# A nanobody against a bacterial GGDEF domain-containing protein

The surface this nanobody covers on its target, a bacterial GGDEF domain-containing protein, is built from a helix and the loops nearby. The helix presents hydrophobic side chains interspersed with polar ones, while a neighbouring loop carries both positive and negative charge. All structures and binding outcomes here come from computation, and none has been tested by experiment.

The target sequence is: MAGVHFGFDNFKQLLELNIGISERLDESRSESFTLLYCDFSTVSQEVIKSSLESVLRTSDSIVNSESDYFFVLPYTDKYGAEIVKNMFRDFFARELDSYMVSYPKDGEKPRQLLEELRDTVSTTYQNDLRCLDKFIQYR

The starting nanobody is: QVQLQESGGGLVQAGGSLRLSCAASGNLSGIRVMGWYRQAPGKEREFVAGIAGSYTSYADSVKGRFTISRDNAKNTVYLQMNSLKPEDTAVYYCAAYDGEYYAQYWGQGTQVTVSS

Here is the predicted structure of the unmutated complex.
């Protein structure tokens, strides 16, 4: 069991796909999927790989920029995403900087979801998540 | 549905040892991670040790003193606690995580009391 790893540059398209799937399923859920951010900067690459295989489902999607990891968890509300975060925490035996946003409750478009995620992480953990700027900024 | 039953708690003198057991039953097909937590009076529940396949992890406060292990034939997870300190006094809970539905199950807890 392990999630599917996508290139970081495809993150917006990945979110668009998950939104489209949610719309096709005609769900009325306020949290149809959840995007979970975790800071893995204190964890070795070998331990990270093992954790992904132990924690994630094959339907989960992974993107990362360096040690900033993002998980798209289909058909999973924030309660379920909290379980995923706790599995990583226990696997690494340490607390992780993390935050989660859910479609459509926290935003109906990729930019809205990513903007809330970046802004909250920036003010809470002092990590600007500049890797997300290319998906948010528009001029 | 998953049921977890802890056993092995009790009163022990500082420096002593105890072995906790957690027997799991029910539909275990989705259970990938199991672990031990503890909660002292007036404190939040804290992670103690976890096991996922052959991978084990420990809170810093118990490293070198506690060992988690698993007997797959008995669907049982153990916590061997050595060199116990009064600070280890708590209710110890077994937890299991279902990786298919992202759900968590808890046992009822077993009291460990370490006297000085």
């Amino acid at each position: 069991m392990a999630g599917v790893h996508f290139g970081f540059d495809n993150f917006k398209q990945l979110l668009e796909l998950n939104i489209g799937i949610s719309e096709r399923l005609d769900e009325s859920r306020s949290e149809s999927f959840t995007l979970l951010y975790c800071d893995f900067s204190t964890v070795s690459q070998e331990v990270i790989k093992s954790s992904l295989e132990s924690v994630l489902r094959t339907s989960d999607s992974i993107v990362n920029s360096e040690s900033d990891y993002f998980f798209v968890l289909p058909y999973t509300d924030k309660y379920g995403a909290e379980i995923v975060k706790n599995m990583f925490r226990d696997f690494f035996a340490r607390e992780l900087d993390s935050y989660m946003v859910s479609y459509p409750k926290d935003g109906e478009k990729p930019r809205q979801l990513l903007e809330e995620l970046r802004d909250t992480v920036s003010t809470t953990y002092q990590n600007d998540l500049r890797c997300l700027d290319k998906f948010i900024q528009y001029r | 549905q998953v049921q977890l039953q802890e056993s092995g708690g009790g009163l022990v003198q500082a420096g002593g040892s105890l072995r906790l057991s957690c027997a799991a039953s029910g539909n275990l097909s989705g259970i990938r991670v199991m672990g031990w937590y503890r909660q002292a009076p007036g404190k939040e529940r804290e992670f103690v040790a976890g096991i996922a396949g052959s991978y084990t992890s420990y809170a810093d406060s118990v490293k070198g003193r506690f060992t988690i292990s698993r007997d797959n034939a008995k669907n049982t997870v153990y916590l061997q606690m050595n060199s116990l300190k009064p600070e280890d006094t708590a209710v110890y809970y077994c937890a299991a995580y279902d990786g298919e539905y992202y759900a968590q199950y808890w046992g009822q807890g077993t009291q460990v009391t370490v006297s000085s």

Residues are numbered sequentially along each chain, without an antibody numbering scheme. The target's helix runs through Ile83, Met87, Asp90 and Phe91, and its loop holds Arg57 and Asp60. The binder meets this surface with its three variable loops, CDR1, CDR2 and CDR3, and with framework residues Tyr37 and Phe47. Every edit is to the binder, and each mutant is compared with the template, the best design up to that point.

## CDR1 and the end of CDR3

The first mutant combines G30S in CDR1 with Q104E in CDR3. Gly30 has no steady contact with the target, while Gln104 lies against target Ile83. Predicted affinity increases, and this mutant becomes the template. Ser30 still makes no lasting contact, and Glu104 rests on Ile83 just as glutamine does. Serine restricts the backbone more than glycine, and glutamate adds a negative charge, but the contacts do not explain the gain, and neither edit can be credited alone.

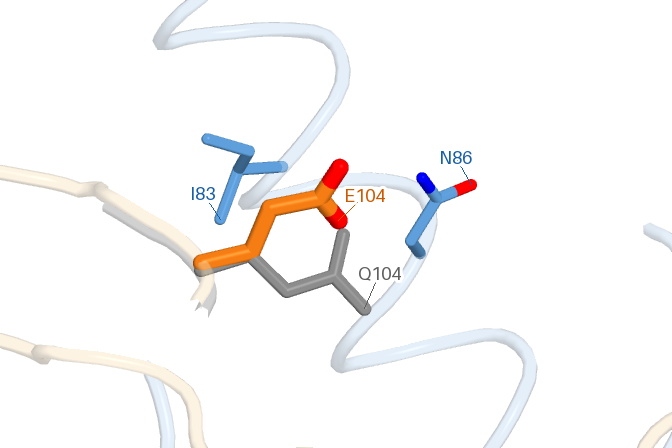
Q104E is shown near target Ile83 and Asn86, with the old side chain in gray, the new one in orange and target residues in blue. Dashes in these pictures mark polar contacts in a single prediction; the text follows the consensus of the predictions, so the two can differ.

V33L lengthens a CDR1 side chain that sits against target Met87. The edit is predicted to be advantageous, so the template now carries G30S, V33L and Q104E. Leu33 packs against target Phe91 instead of Met87. Its extra carbon probably gives it the reach to cover part of that aromatic ring while keeping the contact hydrophobic.

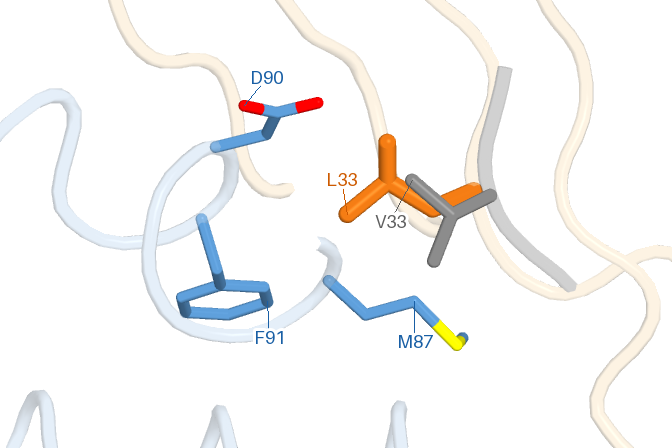
V33L is shown with target Met87, Asp90 and Phe91.

## CDR2 beside target Phe91

Binder Tyr55 packs against target Phe91 and hydrogen bonds to its backbone. Y55G removes the side chain altogether. Predicted affinity decreases, and the template stays. Gly55 has no steady contact with the target, so the likely cost is the lost packing, perhaps along with a more flexible loop.

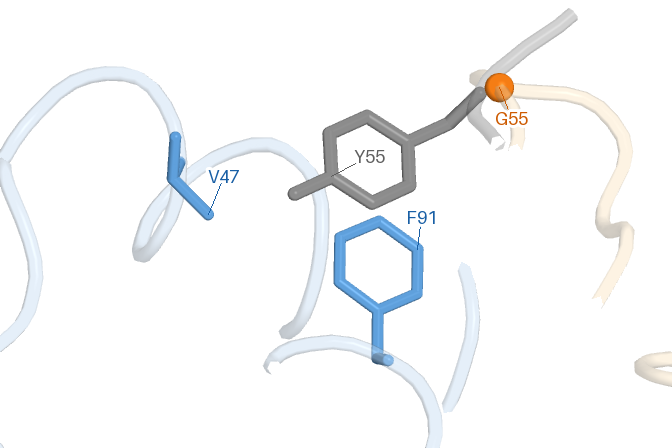
Y55G is shown with target Val47 and Phe91.

Y55R replaces the same ring on Phe91 with a long, positively charged side chain. This is expected to hurt a great deal. Arg55 touches target Val47 and Phe91 but makes no hydrogen bond to the backbone. It fares worse than having no side chain, which suggests a penalty for placing a charge against these hydrophobic residues.

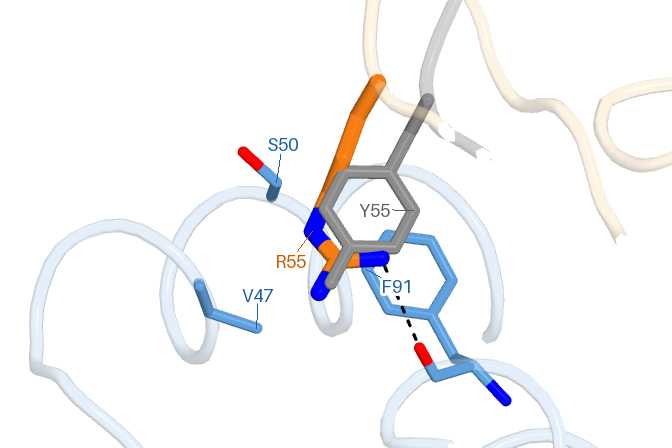
Y55R is shown with target Val47, Ser50 and Phe91.

Y55F takes only the hydroxyl from the tyrosine that packs on and bonds to Phe91. The edit is predicted to be tolerated, with no clear gain, and the template keeps Tyr55. Phe55 lies against target Val47 and Phe91 without the hydrogen bond. The ring therefore seems to supply most of what this position contributes.

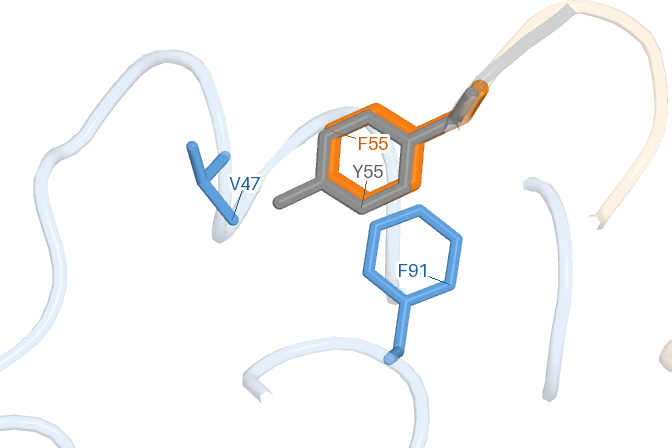
Y55F is shown with target Val47 and Phe91.

## CDR1 and CDR2 along the target helix

R32N and L33R change adjacent CDR1 residues. In the template, Arg32 lies against target Met87 and Leu33 against target Phe91. Together the edits are predicted to be damaging. Asn32 hydrogen bonds to the backbone of target Ser54, while Arg33 bonds to Ser54 and packs on Met87. Neither position 33 nor binder Ala52 touches Phe91 any longer. The new polar contacts may be poor compensation for that hydrophobic packing, though the two edits cannot be separated.

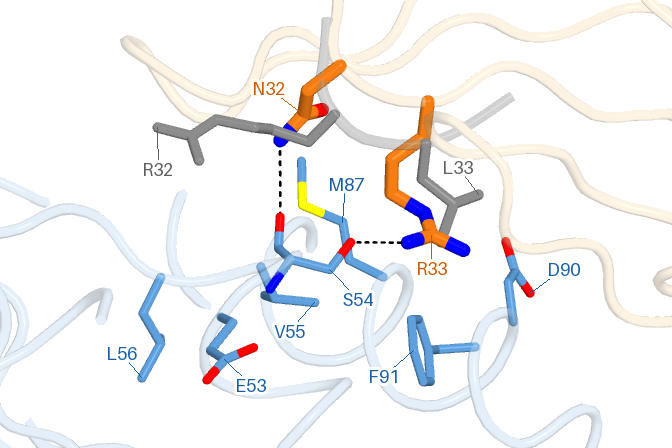
L33R and R32N are shown with nearby target residues, including Ser54, Met87 and Phe91.

The next mutant pairs S57Y in CDR2 with A103K in CDR3. Binder Ser57 hydrogen bonds to the backbone of target Asp90, and Ala103 only grazes target Ile83. Predicted affinity falls. Tyr57 packs on Asp90 and Phe91 without the serine's bond, and Lys103 finds no steady partner.

Other contacts shift too. Binder Arg32 reaches target Ser54, and binder Tyr97 gains packing and a backbone hydrogen bond at target Val55 while leaving Ile83. Binder Phe47 comes off target Ala93, and Tyr55 loses its bond to Phe91. The large ring may be displacing its neighbours, but this pair alone cannot establish that.

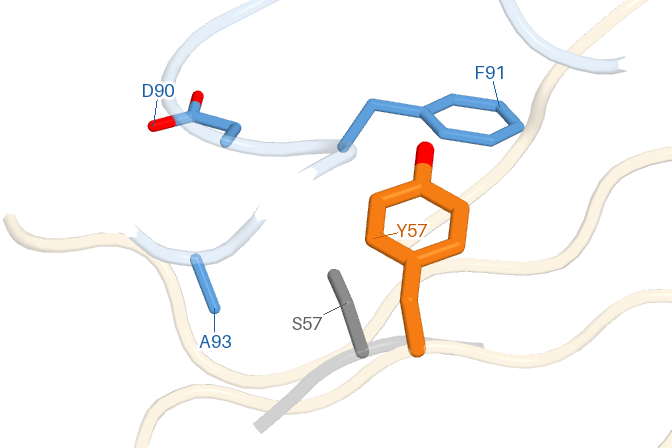
S57Y is shown with target Asp90, Phe91 and Ala93.

A52T and S57G both fall in CDR2, where Ala52 packs on target Phe91 and Ser57 bonds to the Asp90 backbone. A large drop in affinity is predicted. Thr52 still touches Phe91, whereas Gly57 merely brushes target Ala93. The missing hydrogen bond is a plausible cause, and so is crowding by the branched threonine.

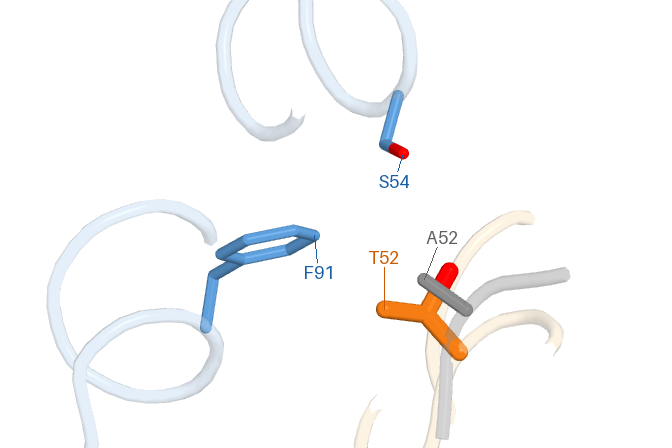
A52T is shown with target Ser54 and Phe91.

## CDR3 and the residues around the helix

Y102W enlarges a CDR3 residue that bridges the target's helix and loop. Tyr102 packs against target Arg57, Gly80, Ile83, Val84 and Met87, and hydrogen bonds to Asp60 and to the backbones of Val55 and Arg57. The edit is predicted to be severely damaging.

Trp102 keeps the packing, extends it to target Val55 and Thr76, and bonds to Thr76, but all of the tyrosine's hydrogen bonds are gone. Binder Glu100 also loses its backbone bond to target Arg57, and Tyr97 leaves target Asn86. The site appears to need a polar group in a precise place, for which a larger ring is no substitute.

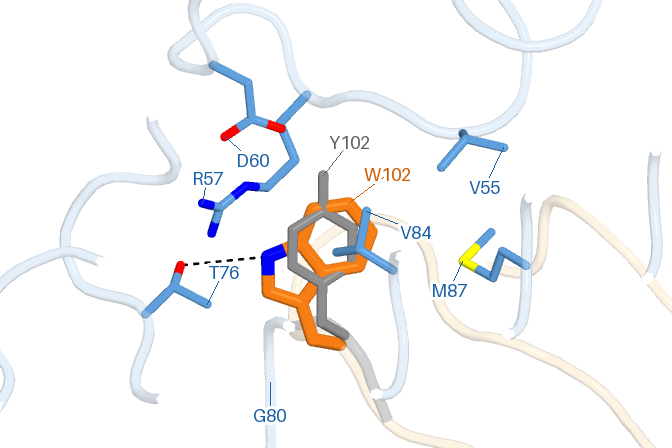
Y102W is shown with target Val55, Arg57, Asp60, Thr76, Gly80, Val84 and Met87.

Back in CDR1, R32Y puts a ring in place of the arginine that lies on target Met87. Predicted affinity decreases sharply. Tyr32 makes only glancing contact with target Ser54, and Leu33 slips from Phe91 to Met87. Arginine's flexible chain may fit here in a way a rigid ring cannot, helping to hold the adjacent leucine on Phe91.

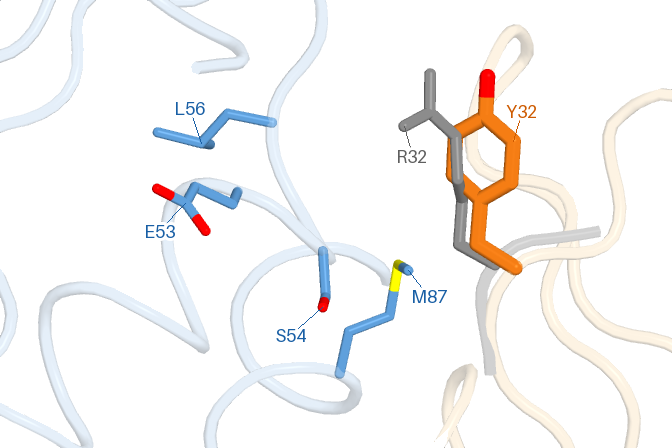
R32Y is shown with target Glu53, Ser54, Leu56 and Met87.

Y55W tries a larger ring where tyrosine packs on target Phe91 and bonds to its backbone. It is expected to hurt. Trp55 preserves both interactions and adds target Val47, but its surroundings rearrange. Binder Ser57 and Tyr97 gain hydrogen bonds to the backbones of target Phe91 and Val55, respectively, and Arg32 reaches Ser54. Meanwhile binder Phe47, Ala52 and Tyr97 lose their respective packing on target Ala93, Phe91 and Asn86. Taken together, the edits at position 55 suggest that a single six-membered ring fills the space without disturbing the neighbours.

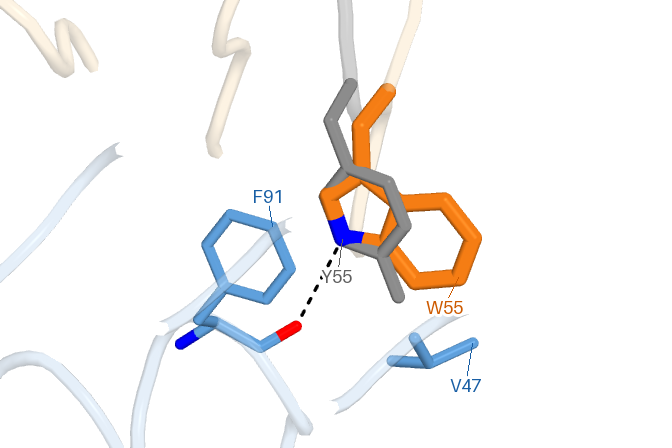
Y55W is shown with target Val47 and Phe91.

Y102E and E104F alter both the tyrosine bridging the target's helix and loop and the glutamate on target Ile83. The pair is predicted to be highly damaging. The model cannot place this mutant on the target with confidence, so no new contacts can be described. Glutamate would plausibly suit the tyrosine's site poorly, since it would bring a negative charge near target Asp60 and hydrophobic side chains, but Phe104 may also contribute.

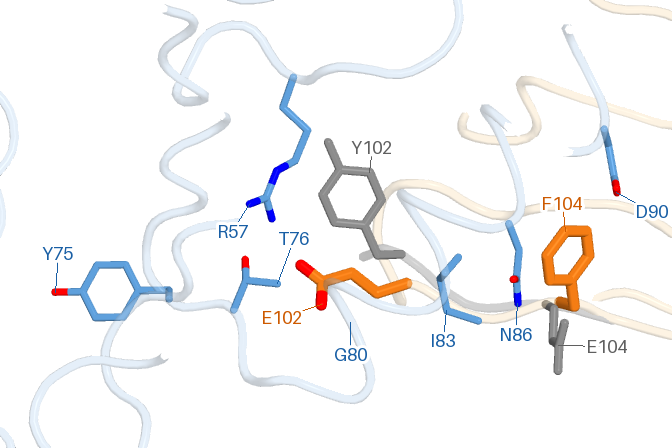
Y102E and E104F are shown with the mutant laid onto the template's pose, near target residues including Arg57, Gly80, Ile83 and Asn86.

S57V comes with G99W in CDR3. Binder Ser57 supplies the bond to the target's Asp90 backbone, while Gly99 lightly touches target Val55 and Arg57. Predicted affinity is much lower. Val57, which has no hydroxyl, packs on target Phe91 and Ala93, and Trp99 lies against target Arg57. Binder Arg32 gains contact with target Ser54 and a bond to the Glu53 backbone. However, Leu33 moves from Phe91 to Met87, Tyr97 leaves Ile83, and Glu100 loses its bond to Arg57. The added hydrophobic bulk seems to cost existing contacts, and either edit could be responsible.

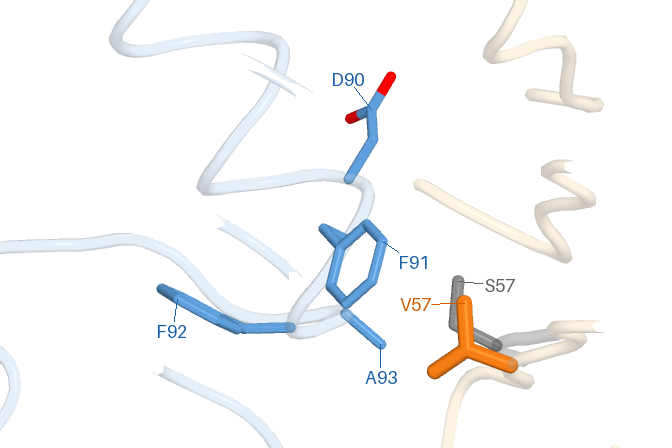
S57V is shown with target Asp90, Phe91, Phe92 and Ala93.

S57Y now appears alone, again replacing the serine bonded to the Asp90 backbone. It is expected to hurt badly. Tyr57 packs on target Asp90 and Phe91, and Leu33 gains contact with Met87. But the serine's bond is lost, along with Tyr55's bond to Phe91, Ala52's packing on Phe91 and Phe47's packing on Ala93. Since every replacement tried at position 57 forfeits the Asp90 bond, a small hydrogen-bond donor is probably the best fit. The contacts do not clearly explain why the predicted loss is milder when A103K is also present.

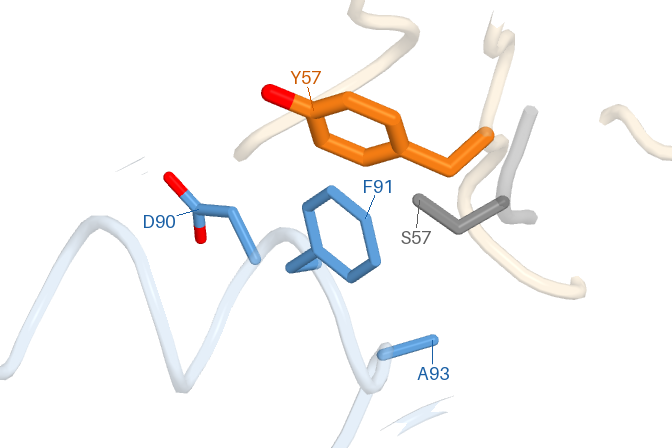
S57Y is shown with target Asp90, Phe91 and Ala93.

G99W and Y102N enlarge the glycine that grazes target Val55 and Arg57 and shrink the tyrosine that spans helix and loop. Predicted affinity drops steeply. Trp99 packs on target Met1, Val55, Leu56 and Arg57 and bonds to the backbones of Val55 and Leu56. Asn102 bonds to Arg57 and touches Gly80, but no longer reaches Asp60, Ile83, Val84 or Met87. Leu33 again moves to Met87, Tyr97 leaves Asn86, and Glu100 loses its bond to Arg57. The tryptophan's new contacts apparently cannot make up for these losses, though it may cause some of them itself.

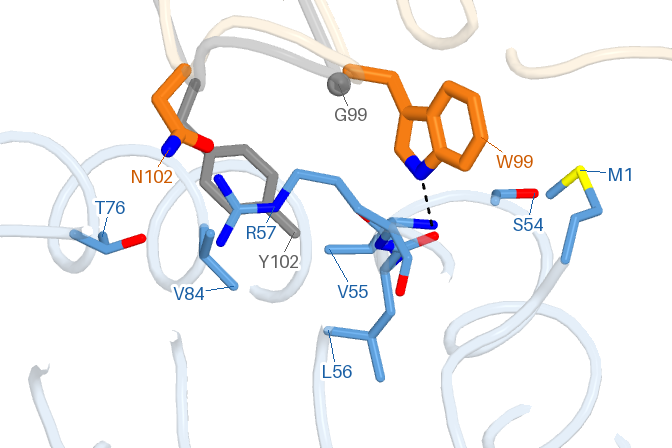
Y102N and G99W are shown with target residues including Met1, Val55, Leu56, Arg57 and Val84.

Y101N changes a CDR3 tyrosine that has no steady contact with the target. Predicted affinity is essentially unchanged, and the template keeps Tyr101. Asn101 makes no lasting contact either, so this side chain probably contributes little to the interface, despite being next to Tyr102.

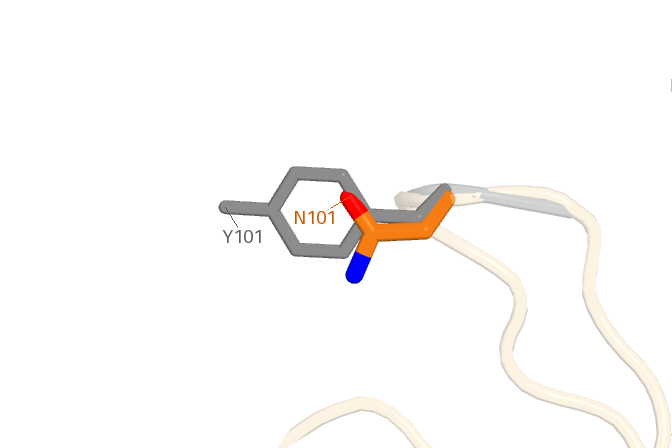
Y101N is shown with no target residue close enough to be drawn.

L33A and Y102H shorten the leucine on target Phe91 and replace the bridging tyrosine with a smaller ring. The combination is predicted to be very damaging. The nanobody adopts a different pose, with Ala33 against target Tyr79 and Ile83 and His102 against target Tyr75. Trimming contacts on both sides of the site may leave too little to hold the original orientation, although neither edit is tested alone.

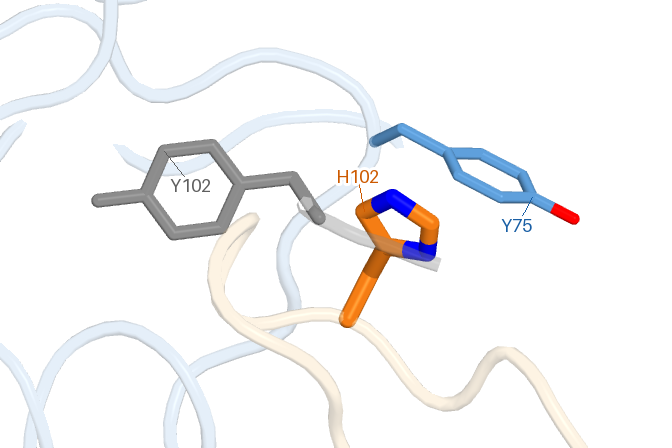
Y102H is shown near target Tyr75, with the template laid onto the new pose.

## The whole interface

The best design overall carries G30S, V33L and Q104E. Its predicted affinity is far higher than that of the starting nanobody, and its interface is modelled with confidence.

The final sequence is: QVQLQESGGGLVQAGGSLRLSCAASGNLSSIRLMGWYRQAPGKEREFVAGIAGSYTSYADSVKGRFTISRDNAKNTVYLQMNSLKPEDTAVYYCAAYDGEYYAEYWGQGTQVTVSS

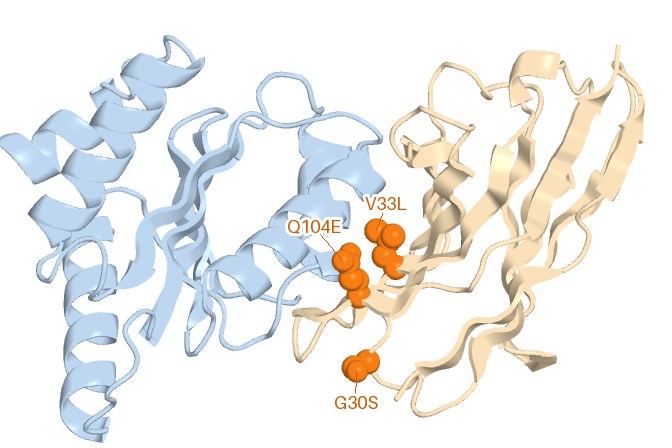
The whole final complex is shown with the target in pale blue, the binder in pale orange and the side chains that differ from the start as orange spheres.

The predictions favor tyrosine at binder position 102, where its ring packs against target Gly80, Ile83, Val84 and Met87 and the residue hydrogen bonds to the Arg57 and Asp60 loop. Around target Phe91, they favor leucine at binder position 33 and tyrosine or phenylalanine at 55, with Ala52 alongside. They also favor a small serine at 57, bonded to the target's Asp90 backbone, and Arg32 lying on target Met87.

Binder Tyr37 and Tyr97 hydrogen bond to target Asp90, and Phe47 packs on Asp90 and Ala93, but these positions are never edited, so their needs remain untested. Ser30 and Glu104 are supported only as a pair, and position 101 accepts asparagine as readily as tyrosine.

The predictions disfavor arginine or glycine at 55, tyrosine at 32 or 57, and tryptophan at 55 or 102. Both mutants with Trp99 also fare poorly, though each has a second edit. Across this surface, the modelled interface favors side chains that fit without displacing their neighbours, and added bulk that gains contacts at the expense of existing ones is best avoided.